How do you cover an oily patch of protein without stranding the polar groups around it? That is the problem at this site on a PilT domain protein from Geobacteraceae, where leucines lie beside exposed backbone, amides and charges of both signs.

Here is the target: MVSVDTNLVVRLLVNDDPAQTNKVAALFTAEKIFIAKTVVLETEWILRGVYNLDRNTTNSALRKLLSLEQVIVEDESILFDALDNHLQGVDFADALHLSSSHRAATFATFDAKFKSTAKKLSLKPTVITP

And here is our starting minibinder, 79 residues long: SRARRRLRRLRRRFEALLRLFDAAFGERTIPSIQIEVAVEIVLRAEELADRGDVPRARRIGRRRRRQFRRLRRLFRALQ

Predicted structure:
């Protein structure tokens, strides 16, 4: 089993460097692949911020990547919960932070939009202003 | 614009190739994911051309045409 960094994932998904993309595709064919939560978080940021992909395409690409048979993801249920909330309009970082906070009674933020959206969607833990 | 029309044709070719890959191999494959991402990158390039940033739109188009040809060759090889 091989853990991969964000650059390998981005090369695979974007396929704009054929030499590197071919090496990464071969690795994904030959090995079980582990993807950490922080790699998923960074990948979303790059697809949105660098490649200007919209929410739906970014969400679909990540969901399909994490669903590949050879892929094992850290905290699978937490990540898919975050992707579900991301699809509903929550920024991915916020969604992942909230999904990772199931042990807390509340989640505190200064982000009024995040609080409003989380309330509308009845997300847990309850999002509050400190 | 002529740049935008060429990019739109490329996007539609990627969309057609995606349907072929999905029909033959299913939607949970690396090529399927790569093509879905490429469709969106080309769509963003169409928008750049509409806003007048033709040089950047053309650079994206050249790169994605090369990618399209590679993926089409892969599809044919797997047949």
């Amino acid at each position: 089993m091989v853990s991969v960094d964000t650059n390998l994932v981005v090369r695979l998904l974007v396929n704009d460097d054929p030499a590197q993309t071919n090496k990464v595709a071969a690795l994904f064919t030959a090995e079980k692949i582990f993807i950490a939560k922080t790699v998923v978080l960074e990948t979303e940021w790059i697809l949105r911020g660098v490649y200007n992909l919209d929410r739906n395409t970014t969400n679909s690409a990540l969901r399909k990547l994490l669903s590949l048979e050879q892929v094992i993801v850290e905290d699978e249920s937490i990540l898919f919960d975050a992707l579900d909330n991301h699809l509903q309009g929550v920024d991915f970082a916020d969604a992942l932070h909230l999904s990772s906070s199931h042990r807390a009674a509340t989640f505190a933020t200064f982000d009024a939009k995040f609080k409003s959206t989380a309330k509308k969607l009845s997300l847990k833990p309850t999002v509050i202003t400190p | 614009s002529r740049a935008r029309r060429r990019l739109r044709r490329l996007r539609r070719r990627f969309e057609a190739l995606l349907r072929l890959f999905d029909a033959a191999f299913g939607e949970r494959t690396i090529p399927s994911i790569q093509i879905e991402v490429a469709v969106e990158i080309v769509l963003r390039a169409e928008e750049l051309a509409d806003r007048g940033d033709v040089p950047r739109a053309r650079r994206i188009g050249r790169r994605r045409r090369r990618q399209f040809r590679r993926l089409r060759r892969l599809f044919r090889a797997l047949q």

Every structure and outcome here comes from computed predictions of the interface, with nothing measured.

The binder's second helix lays Ile30, Ile33 and Val37 on the patch, with Gln34, Glu36, Glu40 and Arg44 at the edges. Its third helix meets the target around Asn15 and Asp16. Each step starts from the best design so far, which we'll call the baseline.

We begin with Ile33 to Glu and Gln34 to His. When these enter the baseline, predicted binding is greatly weakened. No reliable pose emerges, so we can only reason from the old contacts. A carboxylate replaces a side chain that rests on the target's Ala61, Lys64 and Leu68, and the amide that hydrogen-bonds to target Leu12 and Asn15 is gone. Either could be costly.

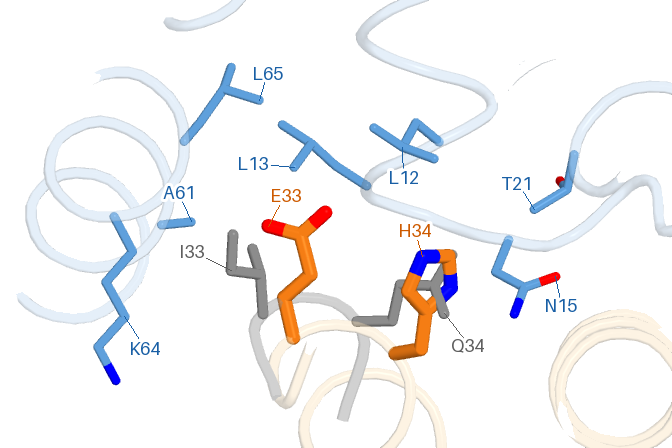
Ile33 to Glu and Gln34 to His, overlaid on the earlier pose near target Leu12, Asn15 and Ala61, with old side chains gray, new ones orange and target residues blue. These views use one predicted model apiece and draw its polar contacts as dashes; only those that persist from model to model count as bonds in the text.

Next come Glu36 to Phe and Val37 to Leu. The modelled complex binds far less tightly. The ring lies against target Ser60 and Lys64, giving up glutamate's hydrogen bond and salt bridge, while position 37 moves from target Val14 and Leu53 to Leu13 and Ala61. The binder's Gln34 also loses its bond to Asn15, so the added bulk may shift the helix.

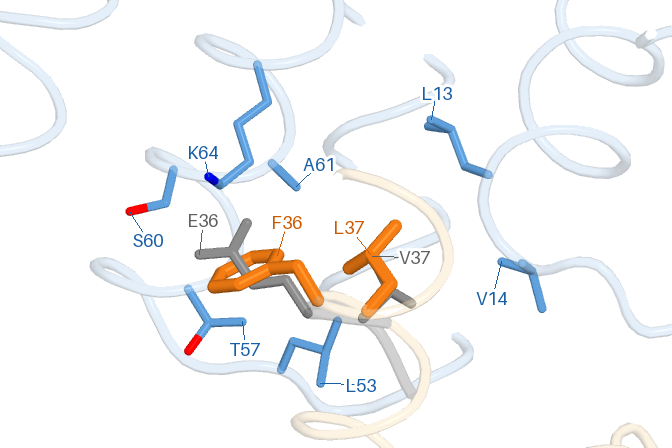
Glu36 to Phe and Val37 to Leu, with target Leu13, Leu53, Ser60 and Lys64.

After Ile30 to Tyr and Gln34 to His, predicted binding deteriorates sharply. The variant cannot be placed with confidence. Tyrosine may be too large for isoleucine's spot on target Leu12 and Phe28, or histidine may miss glutamine's hydrogen bonds.

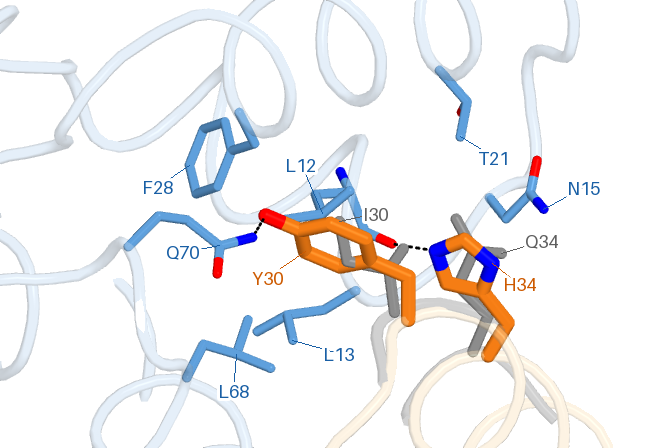
Ile30 to Tyr and Gln34 to His, with target Leu12, Asn15 and Phe28.

With Gln34 to Asn and Glu36 to Trp, computed binding is much weaker. The shorter amide still bonds to target Leu12 and Asn15, and adds the Leu13 backbone. Tryptophan replaces polar contacts to target Ser60 and Lys64 with packing. Meanwhile the binder's Ile33 and Glu40 both lose contacts, which suggests a less well seated helix.

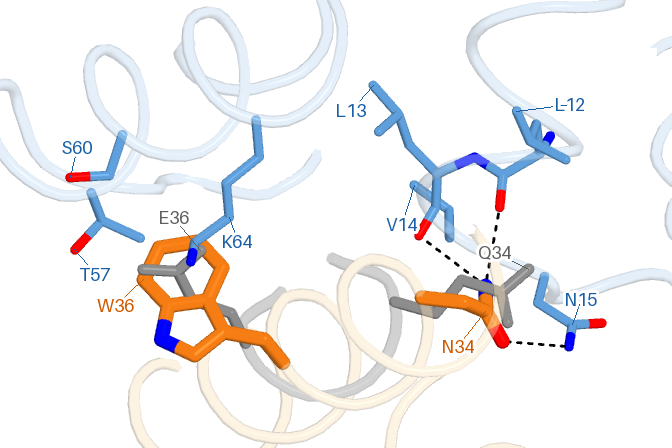
Gln34 to Asn and Glu36 to Trp, with target Leu12, Asn15, Ser60 and Lys64.

Now take Arg28 to Asn and Val37 to Ile. This complex is predicted to bind more tightly. Position 28, in a loop, only grazes the target either way. Position 37 keeps target Leu53 and trades Val14 for Leu13 and Ala61. Isoleucine adds a carbon while preserving valine's branching near the backbone, plausibly filling the space better, though the pair isn't separated. Both substitutions join the baseline.

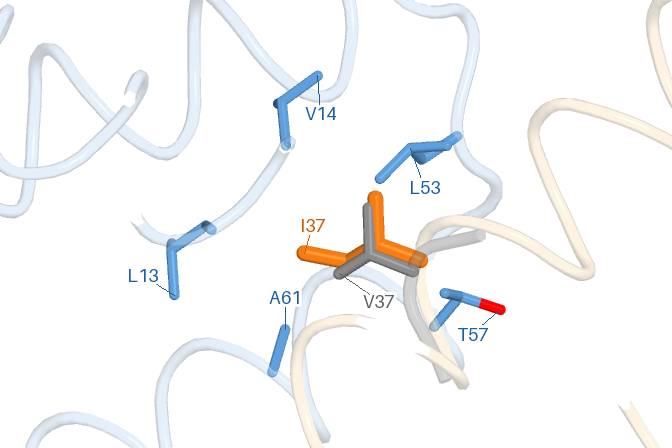
Val37 to Ile among target Leu13, Val14, Leu53 and Ala61.

Following Gln34 to Met, Glu36 to Ile and Arg64 to Phe, modelled binding deteriorates. Methionine and isoleucine still touch the target, but their side chains cannot supply the old hydrogen bonds. On the third helix, phenylalanine merely brushes target Val14, where arginine bonds to that backbone and pairs with Asp16. The greasier surface apparently doesn't repay those losses.

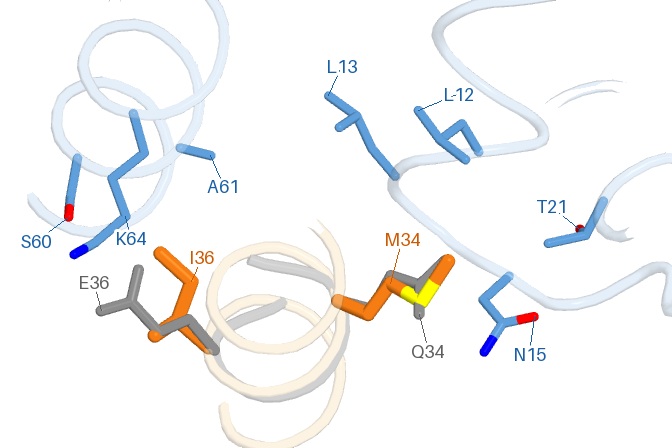
Gln34 to Met and Glu36 to Ile, with target Leu12, Asn15, Ser60 and Lys64.

When Glu40 to Asn is introduced alone, predicted binding improves. Glutamate bonds to the backbone of target Asp54, but brings its negative charge close to that residue's own. Asparagine keeps the backbone bond and the packing on target Leu53 and Thr57, and adds a hydrogen bond to the Asp54 side chain. Relief of repulsion is the likely reason, and we carry Asn40 forward.

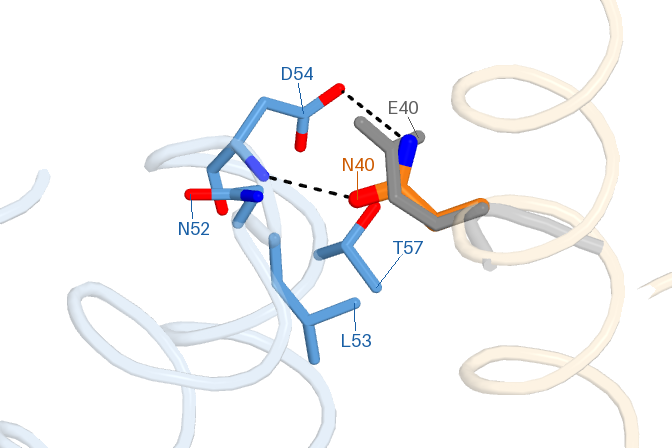
Glu40 to Asn beside target Leu53, Asp54 and Thr57.

The next step combines Glu27 to Asp, Leu43 to Ser and Arg44 to Asn. The complex is expected to bind about as tightly as the baseline. Asp27, in the loop, makes a backbone hydrogen bond to target Lys64, while position 43 has no lasting contact in either form. Asn44 keeps arginine's bond to the target's Asn52 backbone but loses its packing. The baseline stands.

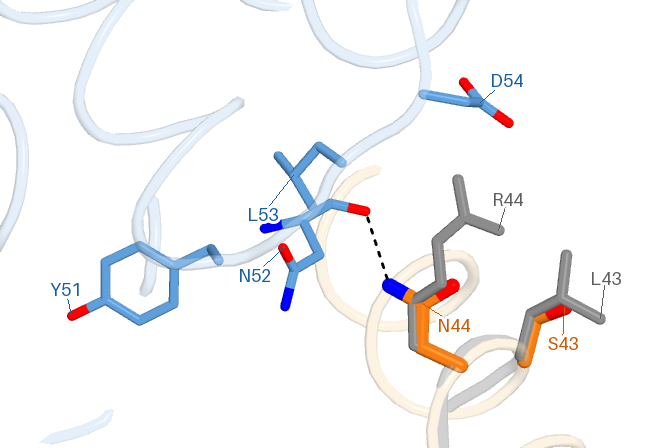
Leu43 to Ser and Arg44 to Asn, with target Tyr51 through Asp54.

After Gln34 to Thr, Asn40 to Phe and Arg70 to Leu, computed binding falls steeply. There is no dependable pose to inspect. All the original side chains make hydrogen bonds, Gln34 and Arg70 to target Asn15 and Asn40 to target Asp54, so the binder may lose its footing at both ends of the site.

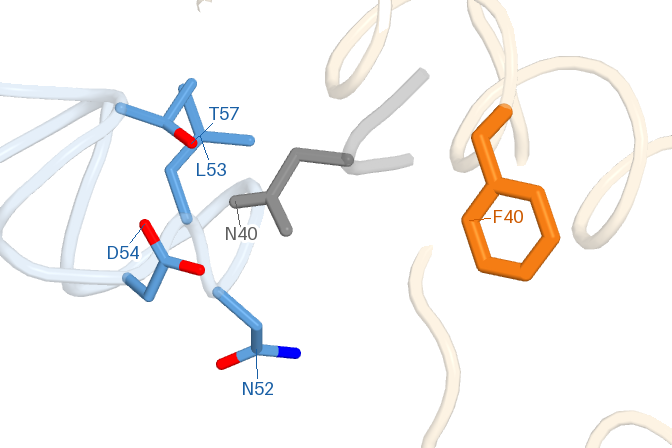
Asn40 to Phe, overlaid on the earlier pose near target Leu53, Asp54 and Thr57.

What about Arg44 to Asn by itself? Predicted binding is essentially unchanged. Asparagine gives up packing on target Asn52 and bonds to the backbone of both Tyr51 and Asn52. This edge seems not to need a long, charged side chain, but with no gain, the baseline stays.

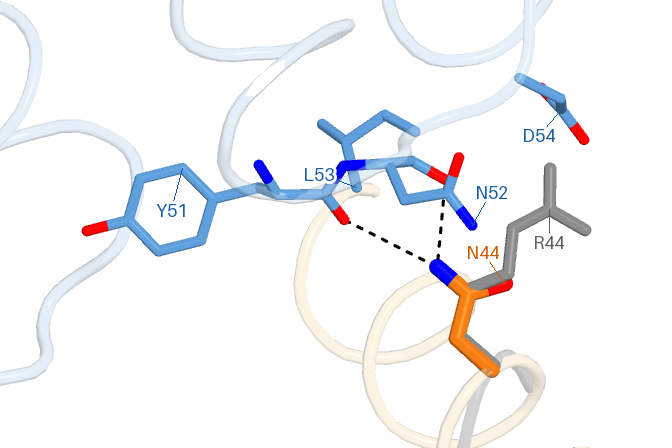
Arg44 to Asn beside target Tyr51 and Asn52.

With Ile33 to Ala and Asn40 to Tyr, the modelled complex binds far less tightly. Alanine still touches target Ala61 and Lys64 but falls short of Leu68. Tyrosine lies along target Asn52, Leu53 and Asp54 without asparagine's hydrogen bonds. We may have underfilled one spot and overfilled another.

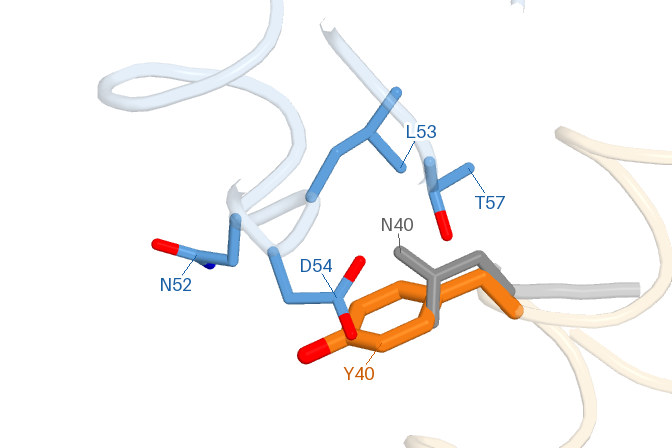
Asn40 to Tyr beside target Asn52, Leu53 and Asp54.

After Gln34 to Tyr and Glu36 to Leu, predicted binding deteriorates greatly. Tyrosine rests on target Leu12, Asn15 and Thr21, and leucine on Ser60, Ala61 and Lys64, but neither keeps the earlier polar bonds. The binder's Ile30 also leaves target Phe28, and its Ile33 leaves Ala61, as though packing at the rim disturbs the centre.

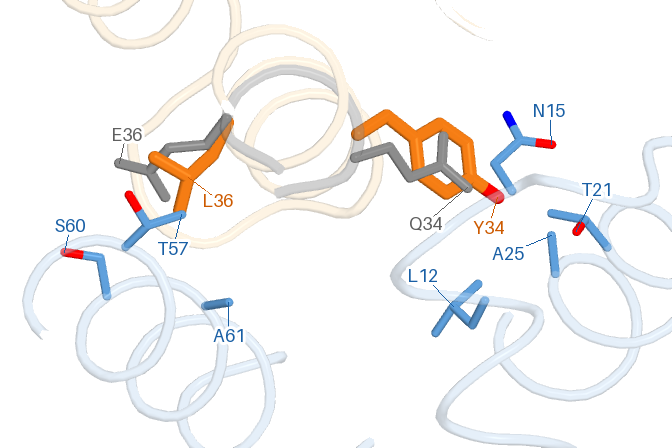
Gln34 to Tyr and Glu36 to Leu, with target Leu12, Asn15, Thr21 and Ser60.

When Ile30 to Val, Ile37 to Val and Gln67 to Lys go in together, computed binding is greatly weakened. Val30 holds target Leu12 but loses Phe28 and Leu68, and Val37 retreats from target Leu13 and Ala61. Lys67 gains a bond to the target's Val14 backbone, so the shortened hydrophobic side chains are the likelier cause.

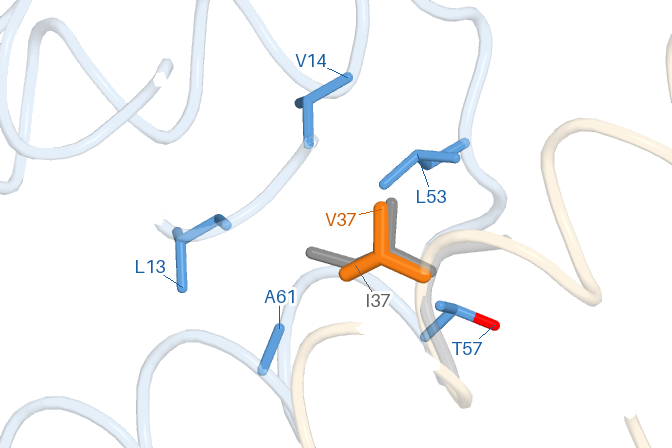
Ile37 to Val among target Leu13, Val14, Leu53 and Ala61.

Consider Ser32 to Gln, Ile37 to Thr and Asn40 to His. This complex is predicted to bind much less tightly. Position 32 goes from a glancing contact to none that persists. Threonine, smaller and polar, only skims the surface that isoleucine covers. Histidine bonds to target Thr57 but lets go of Leu53 and Asp54. The losses at 37 and 40 could both contribute.

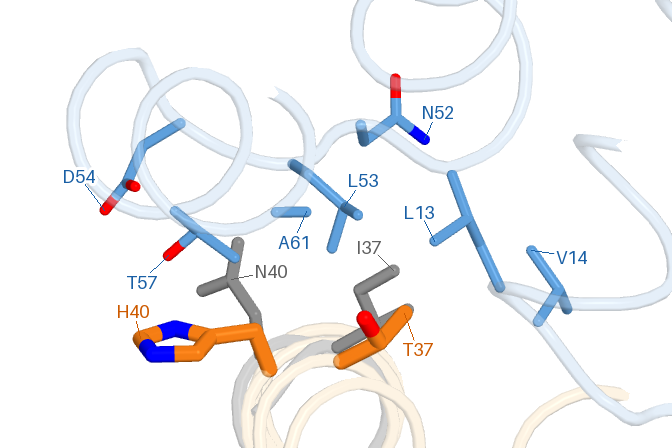
Ile37 to Thr and Asn40 to His, with target Leu13, Leu53, Asp54 and Thr57.

Following Gln34 to Leu and Ile37 to Met, modelled binding drops sharply. With no trustworthy pose, contacts cannot tell us why. Leucine lacks the amide that engages target Leu12 and Asn15, and flexible methionine may fit less snugly between target Leu13, Leu53 and Ala61.

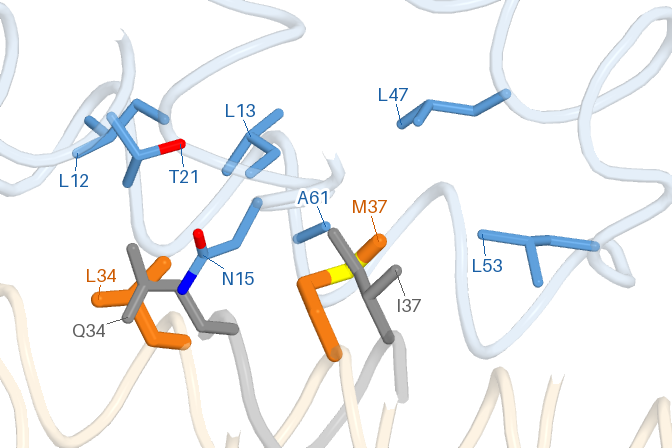
Gln34 to Leu and Ile37 to Met, with target Leu12, Leu13, Asn15 and Leu53.

Introduce Glu36 to Lys and Gln67 to Ser, and predicted binding is left about the same. Position 36 loses its bonds to target Ser60 and Lys64 and now puts like charges together. Ser67 exchanges packing on target Asn15 for a bond to its backbone. Either the salt bridge matters little or gains elsewhere offset it, so we should hesitate to blame position 36 for earlier losses. Neither substitution is kept.

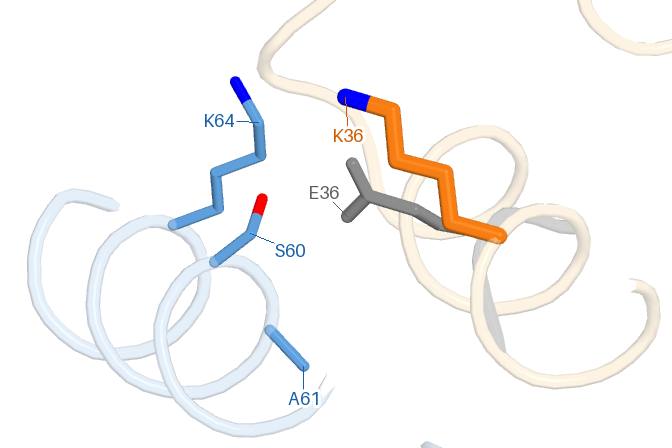
Glu36 to Lys beside target Ser60, Ala61 and Lys64.

Now combine Arg44 to Asn, Arg64 to Glu and Gln67 to Lys. The complex is predicted to bind more tightly than the baseline. Asn44 retains the bond to the target's Asn52 backbone. Position 64 surrenders its bond to the target's Val14 backbone and its salt bridge with Asp16, and Lys67 takes over both. Glu64 sits near the like charge of Asp16, so the contacts don't fully explain the gain. Since Asn44 alone changes little, the third-helix pair is the likelier source. All three substitutions are kept.

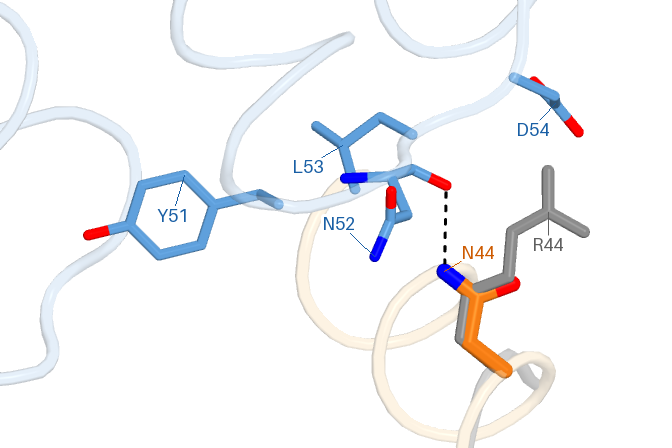
Arg44 to Asn, with target Tyr51, Asn52, Leu53 and Asp54.

That gives us the best design overall, predicted to bind far better than the start, with a confidently modelled interface. It carries Asn28, Ile37, Asn40, Asn44, Glu64 and Lys67.

Here is its sequence: SRARRRLRRLRRRFEALLRLFDAAFGENTIPSIQIEIAVNIVLNAEELADRGDVPRARRIGRRERRKFRRLRRLFRALQ

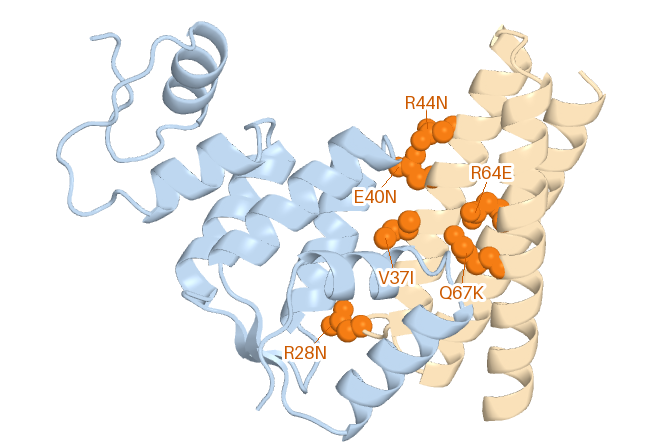
The whole final complex, with the target pale blue, the binder pale orange and side chains that differ from the start as orange spheres.

So what does this target want? The predictions favor a ridge of isoleucines at binder positions 30, 33 and 37, covering the target's leucines, Phe28 and Ala61. Beside it they favor glutamine at 34, bonding to target Asn15 and the Leu12 backbone. Every variant that replaces this glutamine fares worse, though always with other substitutions present. At 40, the preference for a small neutral amide over glutamate, next to target Asp54, is seen in isolation.

On the third helix, the favored arrangement has Arg63 and Lys67 pairing with target Asp16, and Arg70 bonding to target Asn15. Position 44 accepts arginine or asparagine, and 36 may tolerate either charge. The predictions argue against shrinking the ridge or making it polar, and against swapping the rim's hydrogen bonds for rings and grease. They favor closely fitted hydrocarbon in the middle, with polar side chains that reach the target's backbone around it.